The target is a (2Fe-2S)-binding protein from Sphingomonadaceae: MSDFSFTPVLPLADLAEGTAVPVAPRGEAVLLCMDEGVVYAIENRCSHLSESLASGKIKWGCIACPIHGARFDLATGEALSGPAKKTIRSFAVRIRDGMIEIASNI

The starting design is a 74-residue minibinder: QNHPKLSVEENARVLFQEFLKARRKGVKSPEEFLRKNKRMIFRHLEKYAEGGSNEFYDRLEEILEELFREHKQQ

Predicted complex (target, then binder):
């Protein structure tokens, strides 16, 4: 049976609704986001100028870059509004034994 | 095609009318509307809003939330 390897990165209890928490599995900058009860994992780097998204506002299934307001789709990483144009990475997420896990192919 | 820019209030009213259309087709809440239609919403805003500043989006969100609240009271 083939599976992606999932790595635990944060207890689910430590991610509050409407917030984002940066994690760094194996040094990769990842941002965990909770919106409407769903956990997402995206690259913690705006594709415009590589700014951190960690202080960005989460709303409408998106996170906003705090610097220039680029919006990214939490599920896909797609840049929905400028100035960013390139999709950022998104990561598969699962919840196991109270832990948020992301795919280990980072 | 060039499109004249709309004020934040005008953009909010357009999006609110789209919500009312979606509600007639079975969308149950403003939150569901916003989540399911974000591509359409952002395509509209790229055409008709002056820039994509965080201040513009914050103000737009405030106006929409007030319109949604007023609608729920009817």
């Amino acid at each position: 049976m083939s599976d992606f390897s999932f790595t635990p990165v944060l207890p689910l209890a430590d991610l509050a609704e409407g917030t984002a928490v940066p994690v760094a599995p194996r040094g990769e900058a990842v941002l965990l986001c909770m919106d409407e009860g769903v956990v997402y994992a995206i690259e913690n780097r705006c594709s415009h100028l590589s700014e951190s998204l960690a202080s960005g506002k989460i709303k409408w299934g998106c996170i906003a870059c705090p610097i220039h307001g680029a919006r990214f789709d939490l599920a896909t990483g797609e840049a929905l509004s400028g100035p960013a144009k390139k999709t950022i990475r998104s990561f598969a997420v699962r919840i196991r034994d109270g832990m948020i896990e992301i795919a280990s192919n980072i | 095609q060039n499109h004249p820019k709309l004020s934040v209030e005008e953009n909010a009213r357009v999006l609110f009318q789209e919500f009312l259309k979606a509600r007639r087709k079975g969308v149950k809440s403003p939150e569901e509307f916003l989540r399911k239609n974000k591509r359409m919403i952002f395509r509209h805003l790229e055409k008709y809003a002056e820039g994509g500043s965080n201040e513009f989006y914050d103000r737009l969100e405030e106006i929409l939330e007030e319109l949604f609240r007023e609608h729920k009271q009817q």

The site spans target strands and loops, where Trp60, Cys62 and Leu80 offer nonpolar surface among acidic residues (Asp35, Glu36, Asp73, Glu78) and basic ones (Lys57, Lys59, Arg71). The binder meets it with helices 2 and 3. None of these binders has been made or assayed; structures and outcomes alike are computed. Each variant is compared with its parent, the best design so far.

## Variant 1

Could K38Y with Y57D give the binder a tighter hold on the target? No, a looser hold is predicted.

In the parent, Lys38 on helix 2 forms a salt bridge with target Asp73 and hydrogen-bonds to the target's Gly61 backbone, while Tyr57 on helix 3 rests against target Arg71. The variant has no reliable modelled pose, so the lost charge pair is only a possible cause.

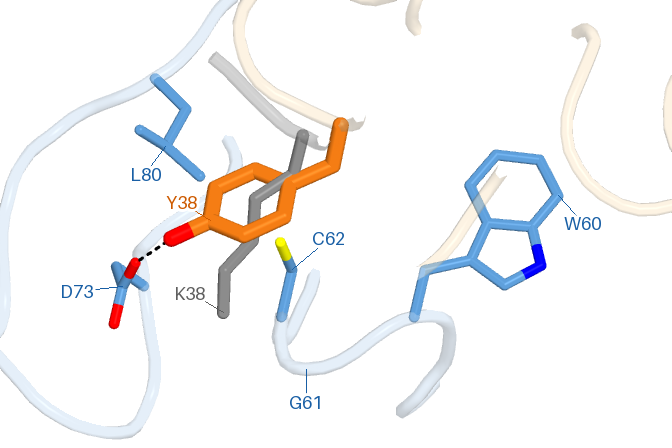
K38Y beside target Gly61 and Asp73, with the old side chain gray, the new one orange and target residues blue. These views use one predicted model apiece and draw its polar contacts as dashes; the text follows the consensus of the predictions, so the two can differ.

## Variant 2

Does K38F with E65Y reduce binding? Yes, it reduces predicted binding.

Binder Glu65 on helix 3 only grazes target Lys59, making position 38 the likelier cause: phenylalanine cannot offset the charge of target Asp73. Again the pose is too uncertain to show new contacts.

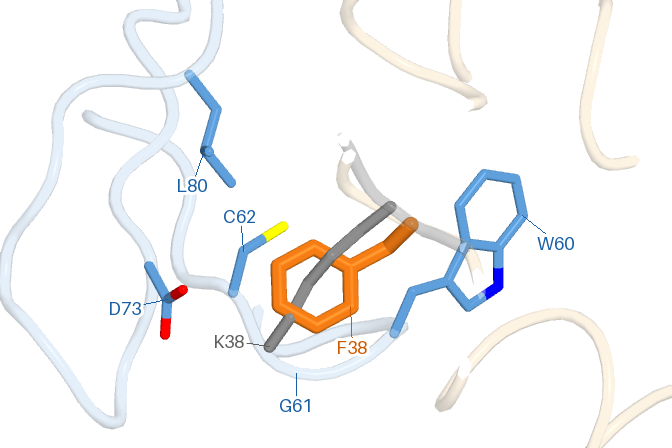
K38F near target Cys62, Asp73 and Leu80.

## Variant 3

Does E31R with I41V weaken binding? No, it is predicted to strengthen it, and both substitutions carry forward.

On helix 2, Glu31 scarcely reaches target Glu36, whereas Arg31 lies against it. Replacing a like charge with an opposite one plausibly helps. Val41 loses isoleucine's faint touch on target Trp60, and the two effects are not separated.

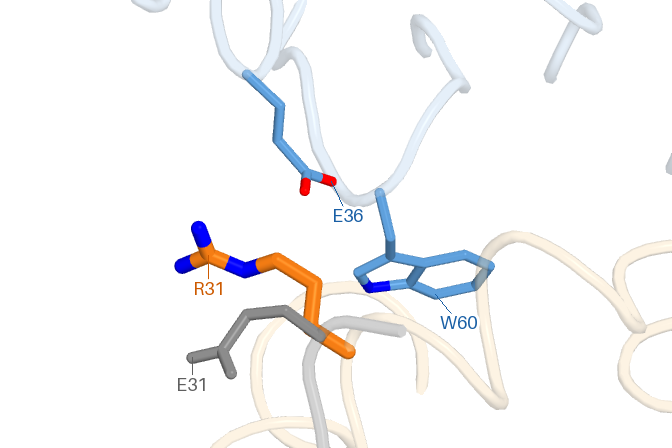
E31R beside target Glu36 and Trp60.

## Variant 4

Is the combination of R31A, F42I and Y57S likely to strengthen, weaken or preserve binding? It weakens it greatly, by this estimate.

Ala31 loses target Glu36, and Ile42 on helix 2 loses target Ser81. Ser57 still reaches target Trp60 and Arg71 but gives up tyrosine's backbone hydrogen bonds and broader packing. Shrinking all three side chains probably sacrifices too much contact.

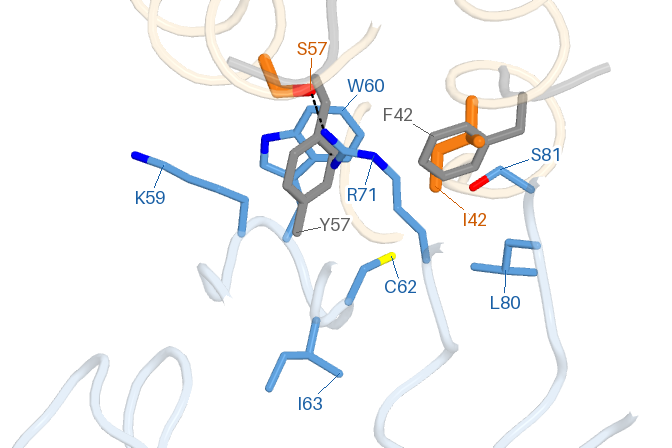
Y57S and F42I among target Trp60, Arg71 and Ser81.

## Variant 5

Does the R35H, F42E variant enhance binding? No, computed binding falls sharply.

His35 on helix 2 keeps target Trp60 but loses arginine's salt bridge to target Glu36. Glu42 pairs with target Arg71 yet leaves Trp60, suggesting that a charge pair is a poor trade for the ring.

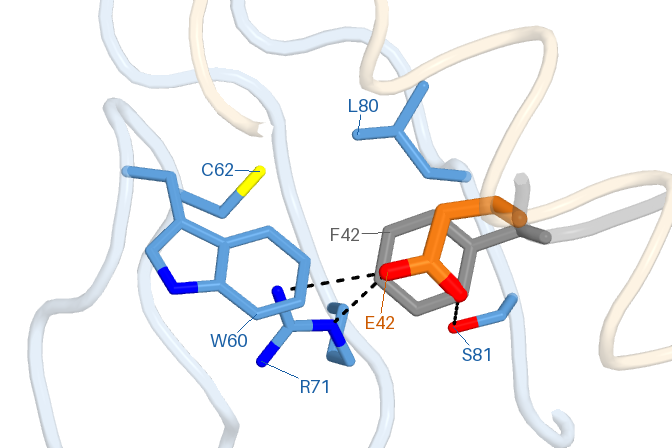
F42E near target Trp60, Arg71 and Leu80.

## Variant 6

Could G52I with Y57V tighten the binder's hold? Yes, a tighter hold is predicted, and this becomes the parent.

Loop residue Gly52 has no steady contact, while Ile52 makes a backbone hydrogen bond with target Arg71. Val57 loses tyrosine's hydrogen bonds but stays against target Lys59 and Trp60. Isoleucine may steady the loop while valine supplies enough packing, though neither is tested alone.

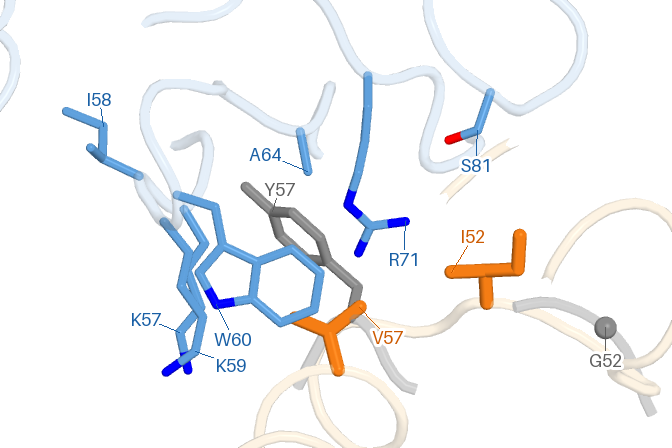
Y57V and G52I with target Lys59, Trp60 and Arg71.

## Variant 7

Do L34F, N54D and V57W weaken binding? Yes, severely, in the prediction.

Phe34 on helix 2 touches target Trp60 as leucine does. Asp54 on helix 3 turns a hydrogen bond with target Arg71 into a salt bridge. Trp57 loses target Trp60, and binder Lys38 loses its bonds to the target backbone. The larger rings may disturb the fit.

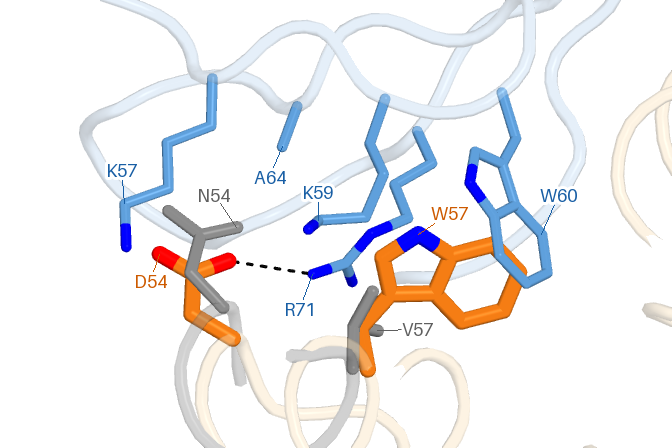
V57W and N54D with target Lys59, Trp60 and Arg71.

## Variant 8

Does R35K with E61F weaken binding? Yes, a large loss is predicted.

Binder Arg35 reaches target Asp35, Glu36, Tyr40 and Trp60; lysine keeps only Glu36 and Trp60. On helix 3, Phe61 trades glutamate's salt bridge to target Lys59 and hydrogen bond to Trp60 for packing against that tryptophan. Both polar losses probably contribute.

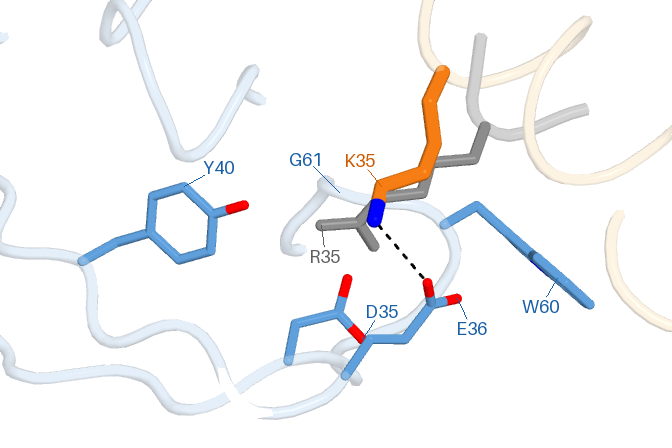
R35K beside target Asp35, Glu36 and Tyr40.

## Variant 9

What is the best estimate for F42V with N54D: stronger, weaker or preserved binding? Much weaker, by this estimate.

Val42 retains target Leu80 and Ser81 but, unlike phenylalanine, misses Trp60 and Arg71. Asp54 again pairs with target Arg71, so the missing ring is the likelier cause.

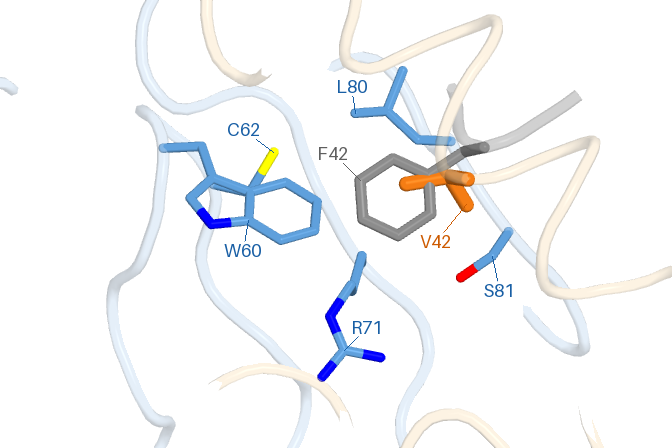
F42V among target Trp60, Arg71 and Leu80.

## Variant 10

Does the N54D, F68Y variant enhance binding? No, predicted binding is essentially unaltered, and the parent stays.

Binder position 68 makes no lasting contact with either ring. Asp54 exchanges a hydrogen bond for a salt bridge with target Arg71, to no apparent benefit. This points to the accompanying substitutions as the trouble in variants 7 and 9.

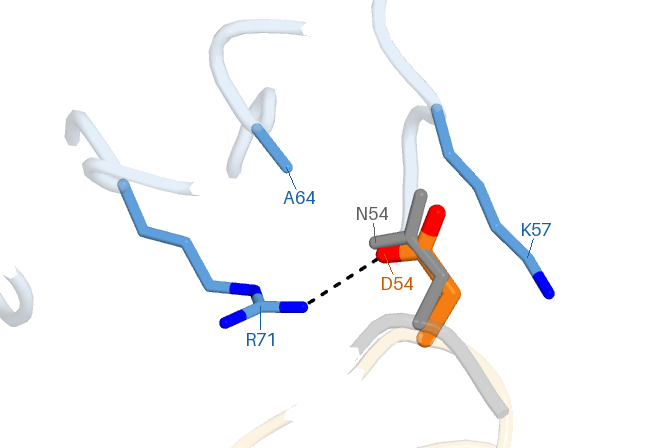
N54D near target Lys57 and Arg71.

## Variant 11

Could L34F with F42Y give a tighter hold? No, the modelled hold is far looser.

Tyr42 keeps phenylalanine's contacts and adds a hydrogen bond to target Arg71, and Phe34 still meets target Trp60. These contacts do not explain the drop. Binder Lys38 loses its bonds to the target backbone, however, as in variant 7, hinting that Phe34 shifts helix 2.

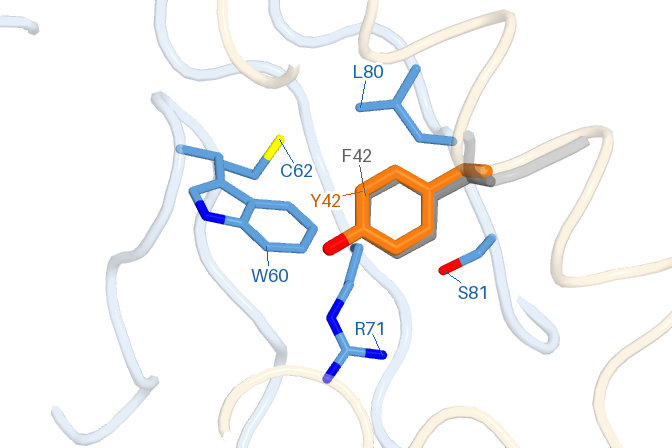
F42Y beside target Trp60, Arg71 and Ser81.

## Variant 12

Do L34M, F42E and N54D reduce binding? Yes, they reduce predicted binding greatly.

Met34 keeps target Trp60. Glu42 leaves it and pairs with target Arg71, which Asp54 no longer engages. Binder Arg35 also loses target Asp35 and Tyr40. The result fits a need for a ring at 42, although methionine's share is unknown.

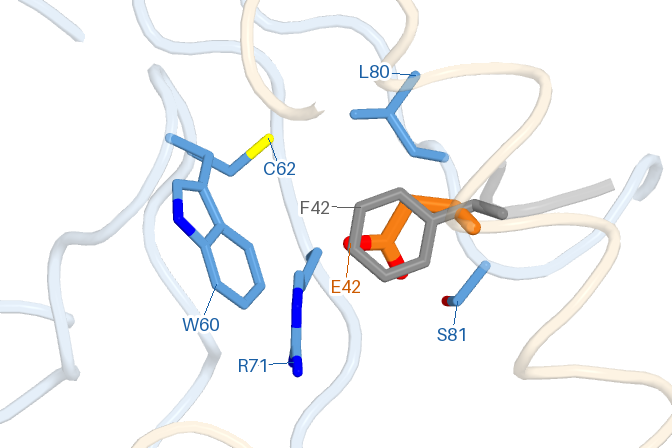
F42E with target Trp60, Arg71 and Leu80.

## Variant 13

Does R35H with N54Q weaken binding? Yes, it is expected to.

His35 sits against target Trp60 and Gly61, without arginine's links to Asp35, Glu36 and Tyr40. Shorter and mostly neutral, histidine seems ill suited to that acidic patch. Gln54 also loses the hydrogen bond to target Arg71, and binder Asp58 its salt bridge to target Lys57.

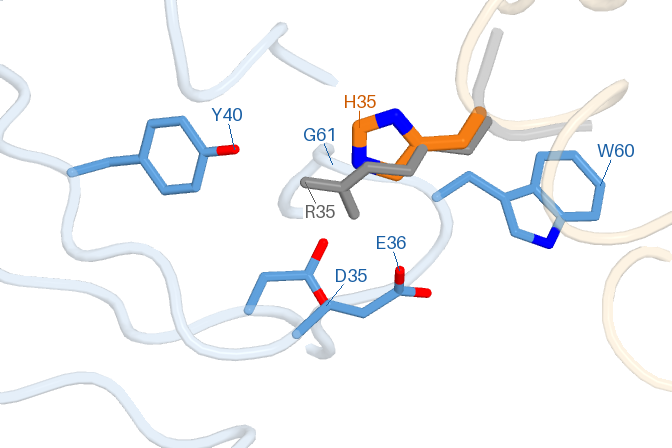
R35H near target Asp35, Glu36 and Trp60.

## Variant 14

Would N2Q, K38R and F42Y together strengthen, weaken or preserve binding? They strengthen it, by this estimate, and all three enter the parent.

Arg38 keeps the salt bridge to target Asp73 and lies against target Gly61 and Cys62, without lysine's backbone hydrogen bonds. Tyr42 adds a hydrogen bond to target Arg71, and binder Glu46 gains one to target Ser81. Loop position 2 has no steady contact before or after, so the gain probably comes from Arg38, Tyr42 or both.

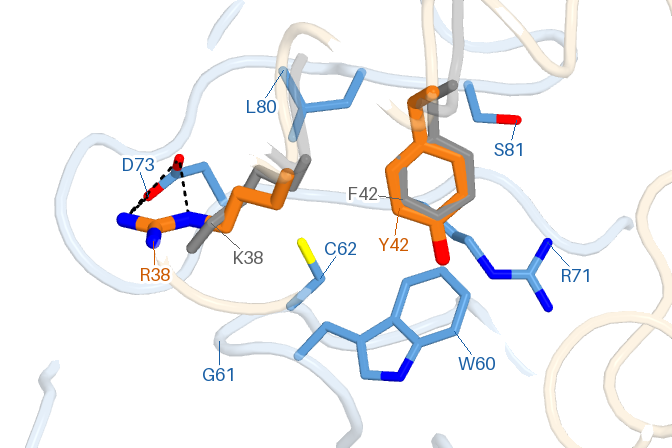
K38R and F42Y with target Arg71, Asp73 and Ser81.

## Variant 15

Does the R31M, E61N variant enhance binding? No, it reduces computed binding.

Asn61 keeps the hydrogen bond to target Trp60 but loses glutamate's packing and salt bridge with target Lys59. Arg31 only brushes target Glu36 here, and Met31 only brushes target Trp60, so the lost salt bridge is the more evident explanation.

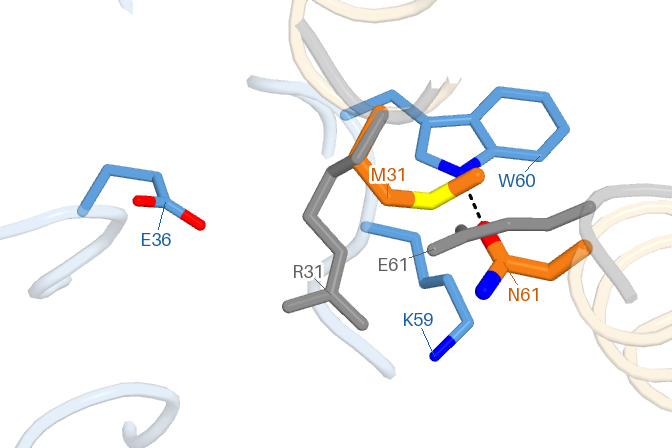
E61N and R31M with target Glu36, Lys59 and Trp60.

## Variant 16

Could L34F with R38W tighten the hold? No, a much looser hold is predicted.

The substitutions enlarge the side chain facing target Trp60 and remove the positive partner of target Asp73. No dependable pose emerges, but the result echoes the earlier variants with rings at binder positions 34 or 38.

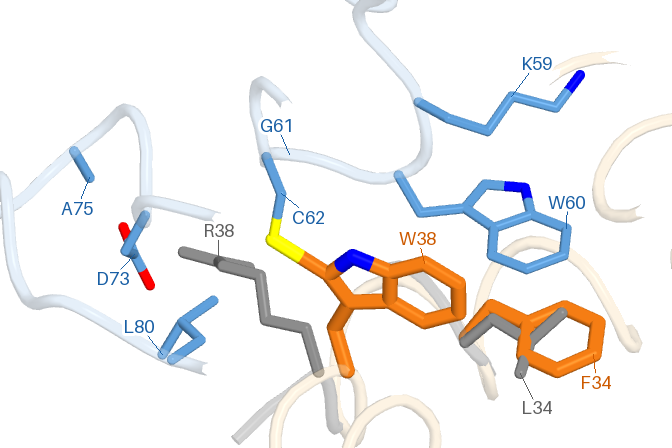
R38W and L34F near target Trp60, Cys62 and Asp73.

## Variant 17

Does R39H with Y42F reduce binding? No, predicted binding holds about level, and the parent is kept.

On helix 2, His39 replaces arginine's salt bridge to target Glu78 with a hydrogen bond to target Asp73 and packing against Glu78 and Leu80. Phe42 keeps the ring contacts but loses the hydrogen bond to target Arg71. The hydroxyl appears dispensable, unless His39 compensates.

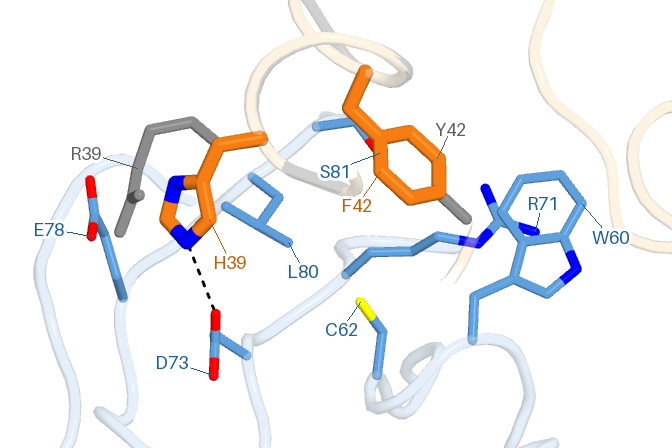
Y42F and R39H with target Arg71, Asp73 and Glu78.

## What the target favors

Variant 14 is the best overall, predicted to bind far better than the start. It carries N2Q, E31R, K38R, I41V, F42Y, G52I and Y57V.

Its sequence is: QQHPKLSVEENARVLFQEFLKARRKGVKSPREFLRKNRRMVYRHLEKYAEGISNEFVDRLEEILEELFREHKQQ

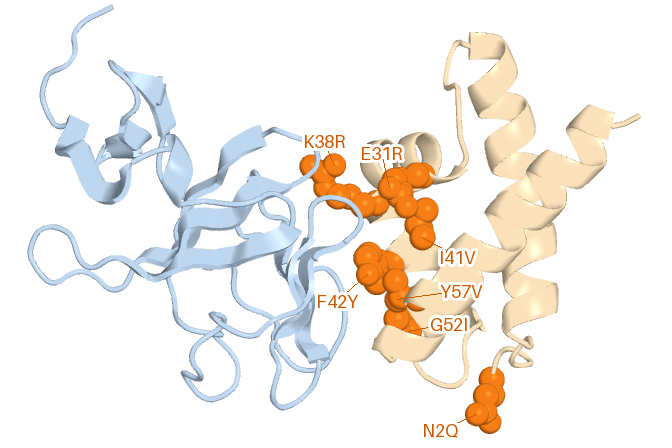
The final complex, with the target pale blue, the binder pale orange and side chains that differ from the start as orange spheres.

On binder helix 2, the predictions favor positive side chains facing the target's acids: arginine at 35 for Asp35 and Glu36, and arginine or lysine at 38 for Asp73. Arginine at 31 may help, while 39 appears to accept histidine. Position 42 favors phenylalanine or tyrosine, spanning target Trp60, Arg71, Leu80 and Ser81.

On helix 3, they favor valine at 57 against target Lys59 and Trp60, together with isoleucine at loop position 52. Asparagine or aspartate at 54 can meet target Arg71, and acids at 58 and 61 complement target Lys57 and Lys59.

They disfavor rings at binder position 38, phenylalanine in place of Leu34, aliphatic or acidic residues at 42, and replacement of Arg35 or Glu61. Because every variant combines substitutions, each preference remains an inference.